# Changing a nanobody against a MoaD/ThiS family protein

The target was a MoaD/ThiS family protein from a Deltaproteobacteria bacterium.

Target sequence: MTVKAVLSALQFRKVLPHTERTLEISLPDNSTVKYVVQKLSEKVGIDIEELLKSKKVVIILKNRVLQYEEEADHKLSEGESLIFINPLIGG

Starting nanobody, numbered sequentially along the chain: QVQLQESGGGLVQPGGSLRLSCAASGFTIIDHYMRWYRQAPGEEREFVAFITKRSGTTNYADSVKGRFTISRDNGKNTLYLQMNSLKPEDTAVYFCVAVLPGLDLSWGQGTQVTVSS

The predicted pose of the binder on its target:
């Protein structure tokens, strides 16, 4: 299966060139959000899971904020997009 | 508290080899993504290689693949860059970089590598 990842959070701009911030990833069928995050981190050389667990970055999936700690095992569908953004300040 | 100290740079002939070292203190390198960058005069810093935390998966810029090897010695808390088959275009200041929590980057002072006849 193939999913798209968009690394839009400001932290990524300091480390990754523009060409590495929008990615398509080939994955086994039934891949989870956690697995995708792990493969993205290995591909770009940044600990993306740490950013999610520390709440510096959040994932948008299907127009909603994915709750990573609760939904890491959520299975992805073909062609889905994961958008990694900064959360709103202050909460 | 976090410090990175590069060493091992120098002047070398084309085709030669060097091993750069980066001694880390204030953190444990196996728990962090570690990267090498280089900067030639008048140019922007360029990614060279990274090694992932724990698993040690490596990746390289296309310009150095097959010639450079990133590695670490976790017992000495030291990152390495083995550079073989050096070319004049590899001339640069080489920087060791630690990826700290929050994607906060800690940079070393740099070590000069000069490849010239």
């Amino acid at each position: 299966m193939t999913v798209k990842a968009v690394l839009s959070a400001l932290q990524f701009r300091k480390v990754l060139p523009h060409t590495e911030r929008t990615l398509e990833i080939s994955l086994p069928d039934n891949s989870t959000v956690k697995y995708v995050v792990q493969k993205l981190s290995e591909k770009v050389g940044i600990d993306i899971e740490e950013l999610l667990k520390s709440k510096k970055v959040v994932i948008i999936l299907k127009n909603r904020v994915l709750q990573y700690e609760e939904e890491a095992d959520h299975k992805l569908s073909e062609g889905e997009s994961l958008i990694f953004i900064n959360p709103l300040i202050g909460g | 508290q976090v410090q990175l100290q590069e060493s091992g740079g120098g002047l070398v002939q084309p085709g030669g080899s060097l091993r750069l070292s980066c001694a880390a203190s204030g953190f444990t390198i196996i728990d962090h993504y570690m990267r090498w960058y280089r900067q030639a005069p008048g140019e922007e810093r360029e990614f060279v290689a990274f090694i992932t935390k724990r698993s040690g998966t490596t990746n390289y810029a296309d310009s150095v693949k097959g010639r450079f090897t990133i590695s670490r010695d976790n017992g000495k808390n030291t990152l390495y860059l083995q550079m073989n088959s050096l070319k004049p275009e590899d001339t640069a200041v080489y920087f060791c970089v630690a990826v700290l929590p929050g994607l906060d980057l800690s940079w070393g002072q740099g070590t000069q590598v000069t490849v010239s006849s």

All structures were computer models, and the effects on binding were predicted from them rather than measured.

## 1. P101K

Here was the story with P101K: it was predicted to bind far worse than the starting design. Binder P101, in CDR3, had only grazed target E50, yet with lysine the model found no reliable pose. That light contact did not explain the drop, though a long, charged replacement may have disturbed the loop.

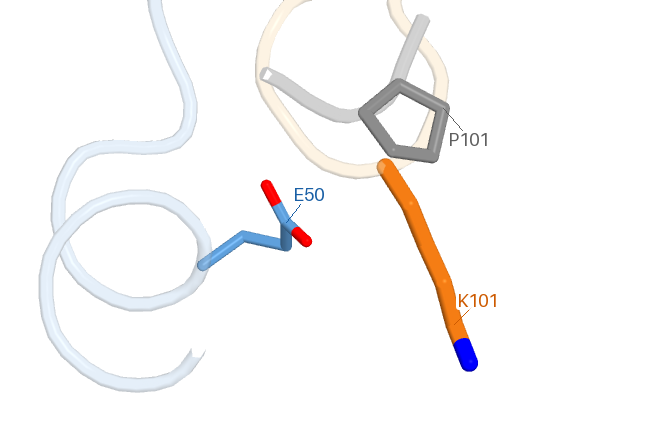
P101K beside target E50, with the old side chain in gray, the new one in orange and the target in blue. The close-ups each come from a single predicted structure, whose polar contacts are dashed; the description keeps to bonds found in a majority of the models.

## 2. Y33L

The Y33L candidate showed sharply reduced predicted binding. In CDR1, the binder's tyrosine had rested against target S41, G45, I46 and D47, whereas leucine gave no convincing complex. Glycine leaves the target backbone accessible, and a flat ring probably covered it better than a branched side chain could.

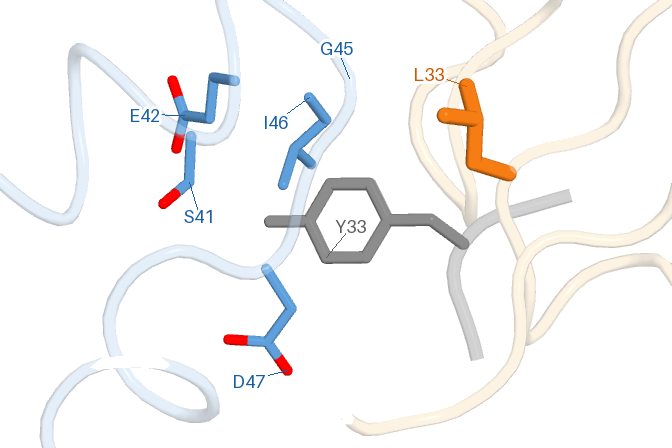
Y33L with target S41, E42, G45, I46 and D47.

## 3. F50H

Candidate F50H was classed as strongly affinity-lowering in the prediction. Binder F50, in CDR2, had lain across target E42, K43, V44 and G45, at the end of a helix. Histidine left the placement uncertain, perhaps because its smaller, more polar ring made a poorer packing surface.

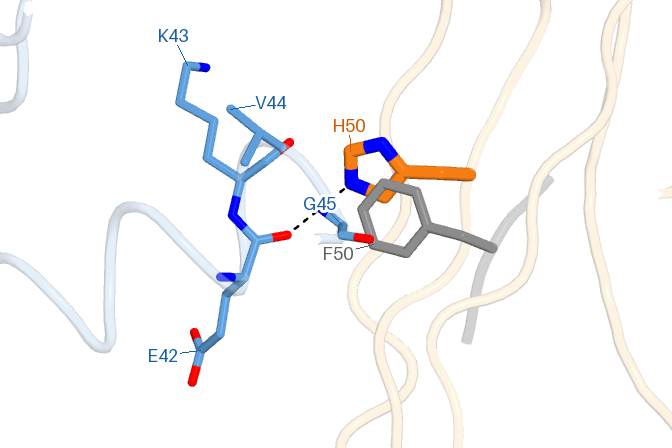
F50H with target E42, K43, V44 and G45.

## 4. L103G

L103G in the binder: likely a better binder than the running best, and it was carried forward. The CDR3 leucine had nestled among target Q11, F12, V15, I46 and L51. Glycine gave up that packing and made a backbone hydrogen bond to target K14. Losing hydrophobic contact usually costs something, so I suspect glycine's flexibility let the loop settle in a way that more than compensated.

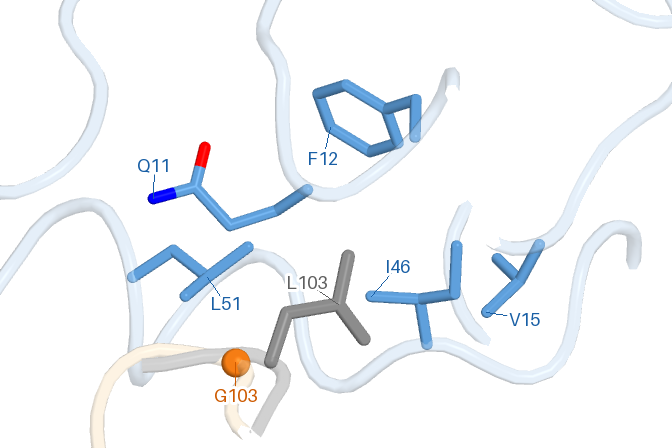
L103G with target Q11, F12, V15, I46 and L51.

## 5. R35Y, T52H, V99N, G102M

Computationally, the binder carrying R35Y, T52H, V99N and G102M bound very unfavorably compared with the running best. Binder R35 had hydrogen-bonded to the backbone of target V44 and G45, and the G102 backbone to target E50. Binder T52 had leaned on target E42, while V99 skimmed target G45. No dependable pose remained, and the loss could not be assigned to any one change.

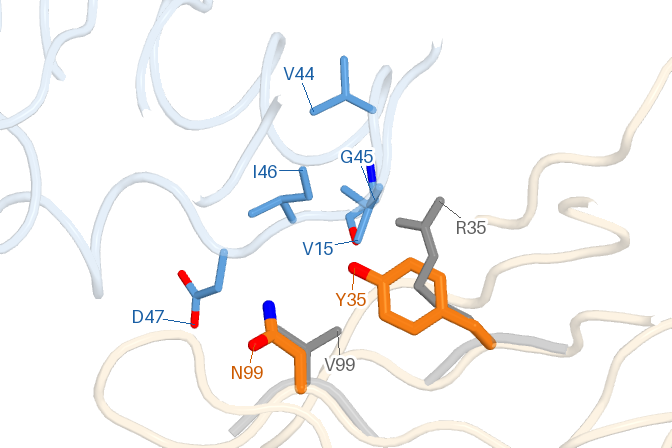
R35Y and V99N laid onto the earlier design's pose, with target V15, V44, G45, I46 and D47.

## 6. Y33F

One change was made to the binder, Y33F, and predicted binding stayed about the same. Phenylalanine covered target S41, G45, I46 and D47 just as tyrosine had. Together with the leucine result, this suggested that the ring mattered and the hydroxyl was dispensable. The running best kept its tyrosine.

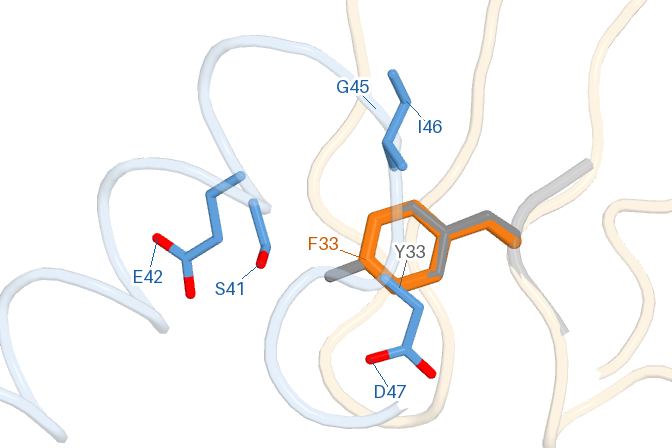
Y33F with target S41, E42, G45, I46 and D47.

## 7. Y33N, R35Y, P101Q, G103L

With Y33N, R35Y, P101Q and G103L, the upshot was much weaker predicted binding. The binder lost the ring over target G45 and the arginine that bonded to the neighboring backbone. It also had a new residue near target E50, and the earlier glycine change was reversed. Any of these could have contributed to the lack of a credible pose.

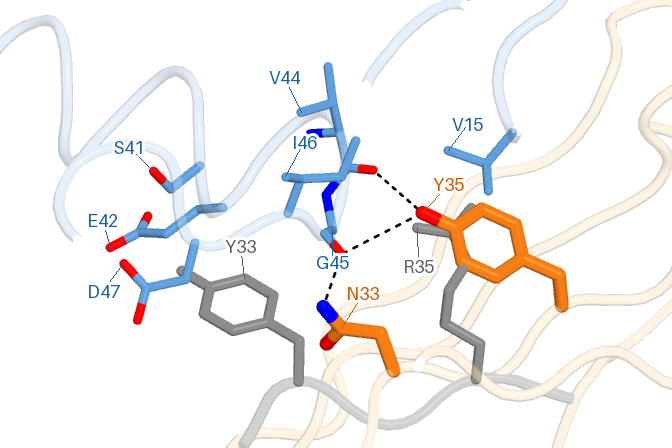
Y33N and R35Y with target V15, S41, E42 and V44 through D47.

## 8. R35S, N59V, G102L, G103R

The candidate with R35S, N59V, G102L and G103R showed greatly reduced binding in the model, which could not place it reliably. Serine was probably too short to reach the backbone of target V44 and G45. Replacing the binder's glycines may also have strained the loop that bonded to target E50 and K14, whereas binder N59 had merely brushed target K43. These effects could not be separated.

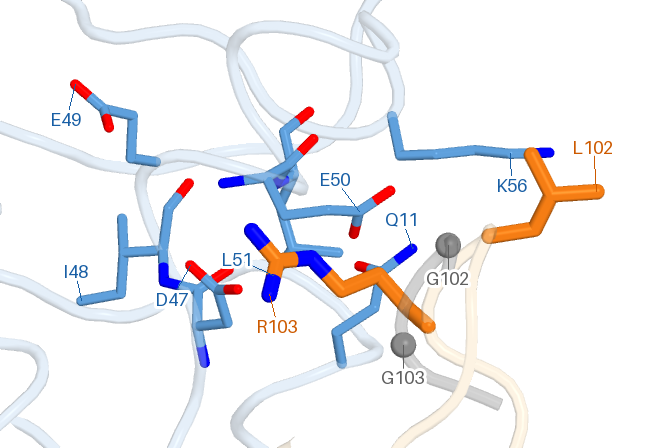
G103R and G102L laid onto the earlier design's pose, with target residues including Q11, E50, L51 and K56.

## 9. R35F

Candidate R35F was predicted to be severely affinity-lowering. This time binder R35 was changed alone, and that sufficed to leave the complex ill-defined. Arginine can donate hydrogen bonds to the carbonyls exposed at a helix end, plausibly its role at target V44 and G45. Phenylalanine has no side-chain donor to offer.

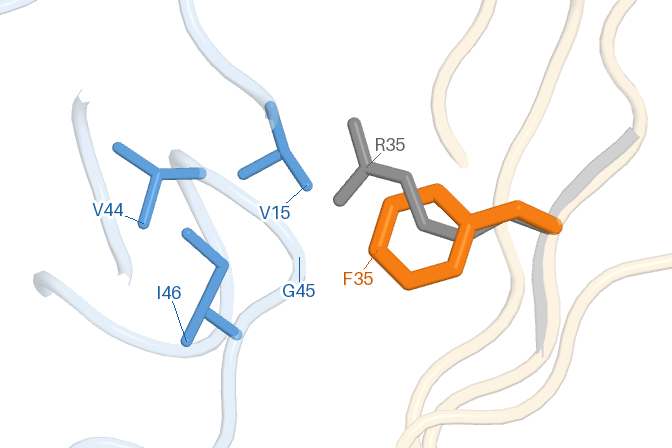
R35F laid onto the earlier design's pose, with target V15, V44, G45 and I46.

## 10. G102R

G102R in the binder: likely a poorer binder than the running best. The backbone hydrogen bond to target E50 survived, but the arginine pressed against target K56, bringing positive charges together. The salt bridge between binder D104 and target K14 also disappeared. Both pointed to an electrostatic penalty that outweighed the added packing.

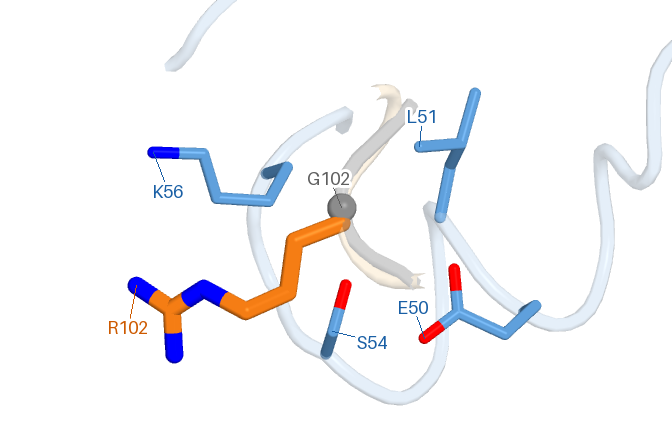
G102R with target E50, L51, S54 and K56.

## 11. T52S, S55Y, D104Y, L105K

In the calculation, the binder carrying T52S, S55Y, D104Y and L105K bound far less favorably than the running best and had no trustworthy pose. Binder T52 had contacted target E42, with S55 just within reach of it. D104Y removed the charge paired with target K14, while L105K put a charge where leucine had met hydrophobic target V15. The latter changes looked chemically costly, but neither was tested alone.

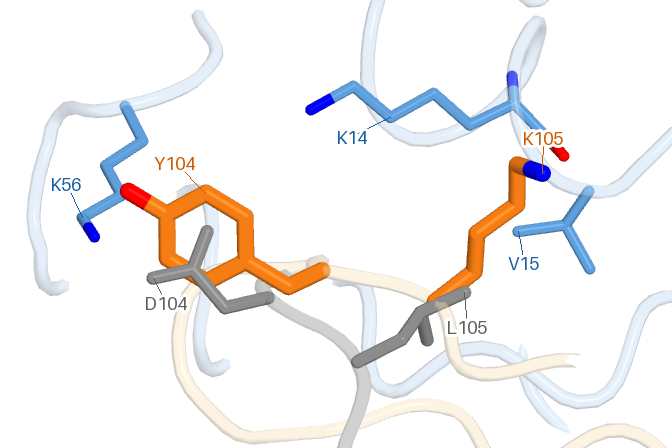
L105K and D104Y with target K14, V15 and K56.

## 12. N59V

The binder received the change N59V, and the predicted outcome was a decline in binding. Its faint contact shifted from target K43 to E42. Farther away, binder Y37 gained packing and a hydrogen bond to the backbone at target V15, while binder D104 switched its salt bridge from target K14 to K56. Losing the K14 pairing may have mattered, but these mixed shifts gave no clear explanation.

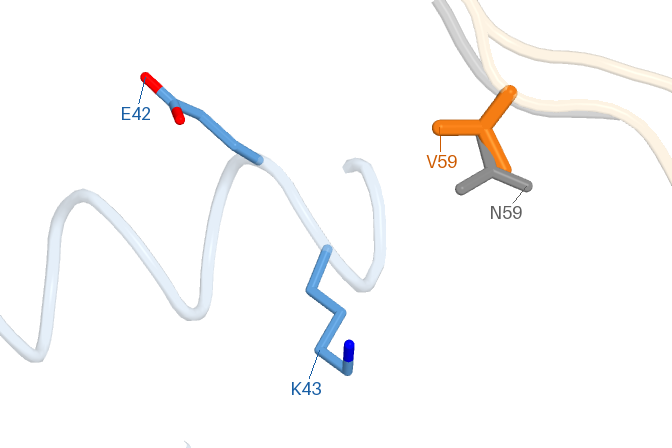
N59V with target E42 and K43.

## 13. T52Y

The story with T52Y was that it was expected to bind much worse. The binder's compact threonine had sat against target E42, and with tyrosine no well-defined complex emerged. The simplest reading was that this part of CDR2 lacked room for a large ring.

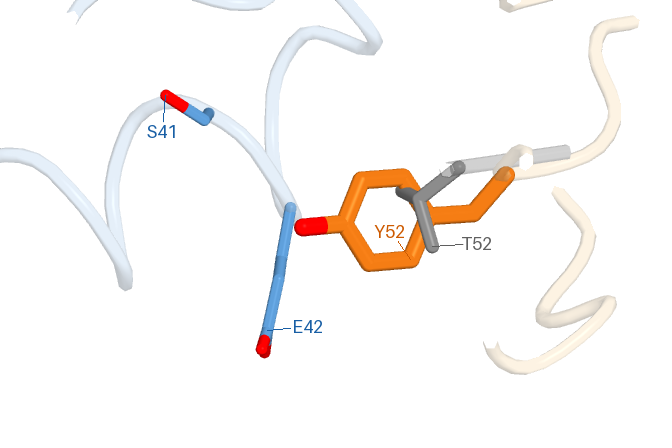
T52Y with target S41 and E42.

## 14. T52F, R54G, P101S, G102Y

The candidate with T52F, R54G, P101S and G102Y showed a steep fall in computed binding and could not be positioned with confidence. Binder R54 had made no consistent target contact, while P101 and G102 had both met target E50. Another ring at binder position 52, beside target E42, was a reasonable suspect, as was bulk at 102, but neither was isolated here.

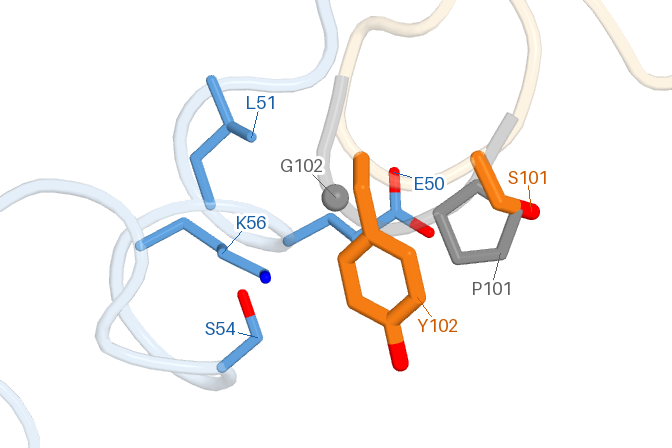
G102Y and P101S with target E50, L51, S54 and K56.

## 15. T57I

Candidate T57I was predicted to be affinity-enhancing and became the running best, retaining L103G. Both threonine and isoleucine at this CDR2 position lay against target E42, so no new partner explained the gain. Isoleucine may simply have covered the nonpolar stem of the glutamate more fully.

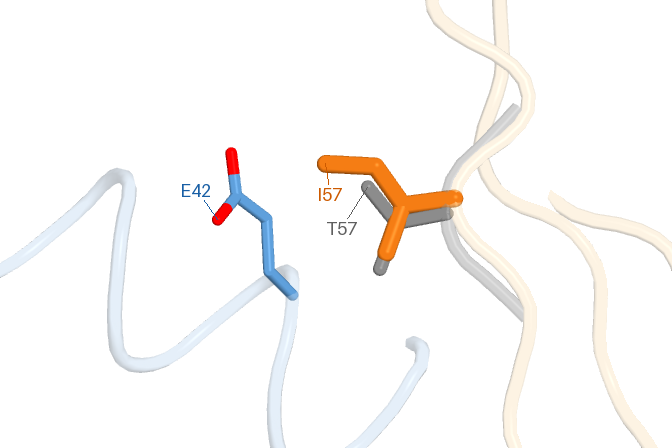
T57I with target E42.

## 16. F50H

F50H in the binder, now alongside L103G and T57I: likely a far poorer binder than the running best. Once more, replacing the phenylalanine that spanned target E42 through G45 left no reliable pose. The gains elsewhere had apparently not relaxed the need for that ring.

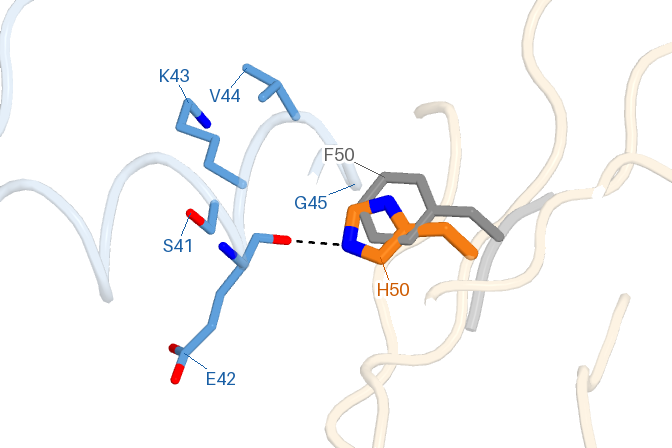
F50H with target S41 through G45.

## 17. Y33F, V99I, P101S, D104E

Computationally, the binder carrying Y33F, V99I, P101S and D104E bound favorably compared with the running best, and all four changes were kept. Binder F33 preserved the tyrosine's contacts. I99 packed against target I46, where valine had only skimmed target G45, and S101 turned a glancing contact with target E50 into a hydrogen bond. Binder E104, however, kept only a faint contact with target K14 in place of the salt bridge.

The new packing and hydrogen bond were plausible sources of the gain, though neither was isolated. The result also suggested that the binder could do without both P101 and the salt bridge to target K14.

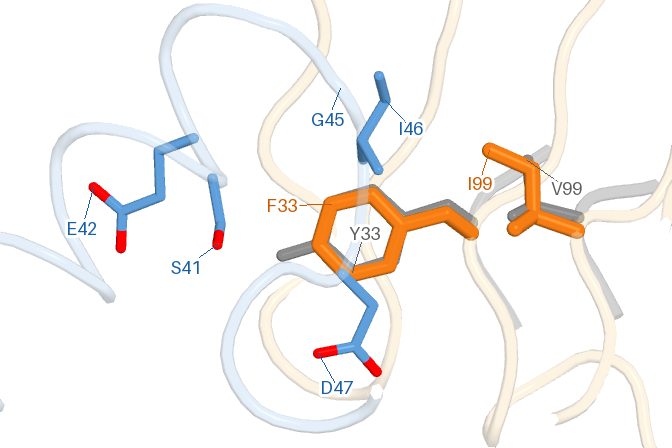
Y33F and V99I with target S41, E42, G45, I46 and D47.

## The final design and what the target favored

The last candidate was the best overall, with far better predicted binding than the start. It carried Y33F, T57I, V99I, P101S, L103G and D104E.

Final sequence: QVQLQESGGGLVQPGGSLRLSCAASGFTIIDHFMRWYRQAPGEEREFVAFITKRSGITNYADSVKGRFTISRDNGKNTLYLQMNSLKPEDTAVYFCVAILSGGELSWGQGTQVTVSS

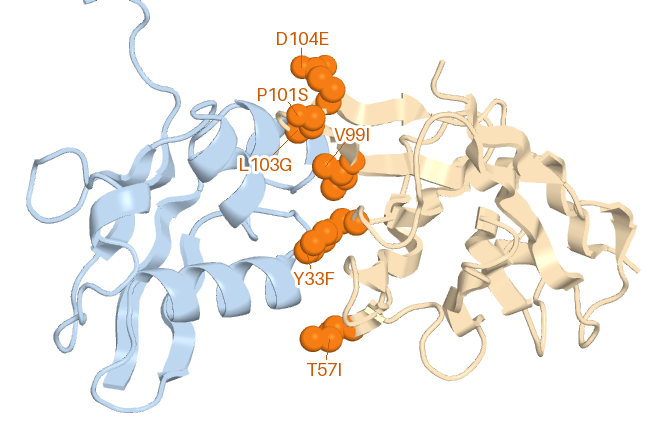
The final complex, with the target in pale blue, the binder in pale orange and the side chains that differ from the start as orange spheres.

The predictions favored a binder that gripped the target's helix end and adjoining loop, from S41 to D47. That meant phenylalanine or tyrosine at binder position 33, phenylalanine at 50, and arginine at 35 to bond with the backbone of target V44 and G45. Against target E42, they favored a compact threonine at binder position 52 and isoleucine at 57. Binder K53 paired with target D47, although it was never varied.

In CDR3, they favored glycines at 102 and 103, whose backbones bonded to target E50 and K14, respectively. Isoleucine at 99 and serine at 101 were favored as part of a combination. Binder L105 and framework Y37 completed the interface around target V15.

The predictions argued against leucine at binder position 33, histidine at 50, replacing R35, a large ring at 52 and valine at 59. They also disfavored long, positive side chains at 101 and 102, the latter lying close to target K56.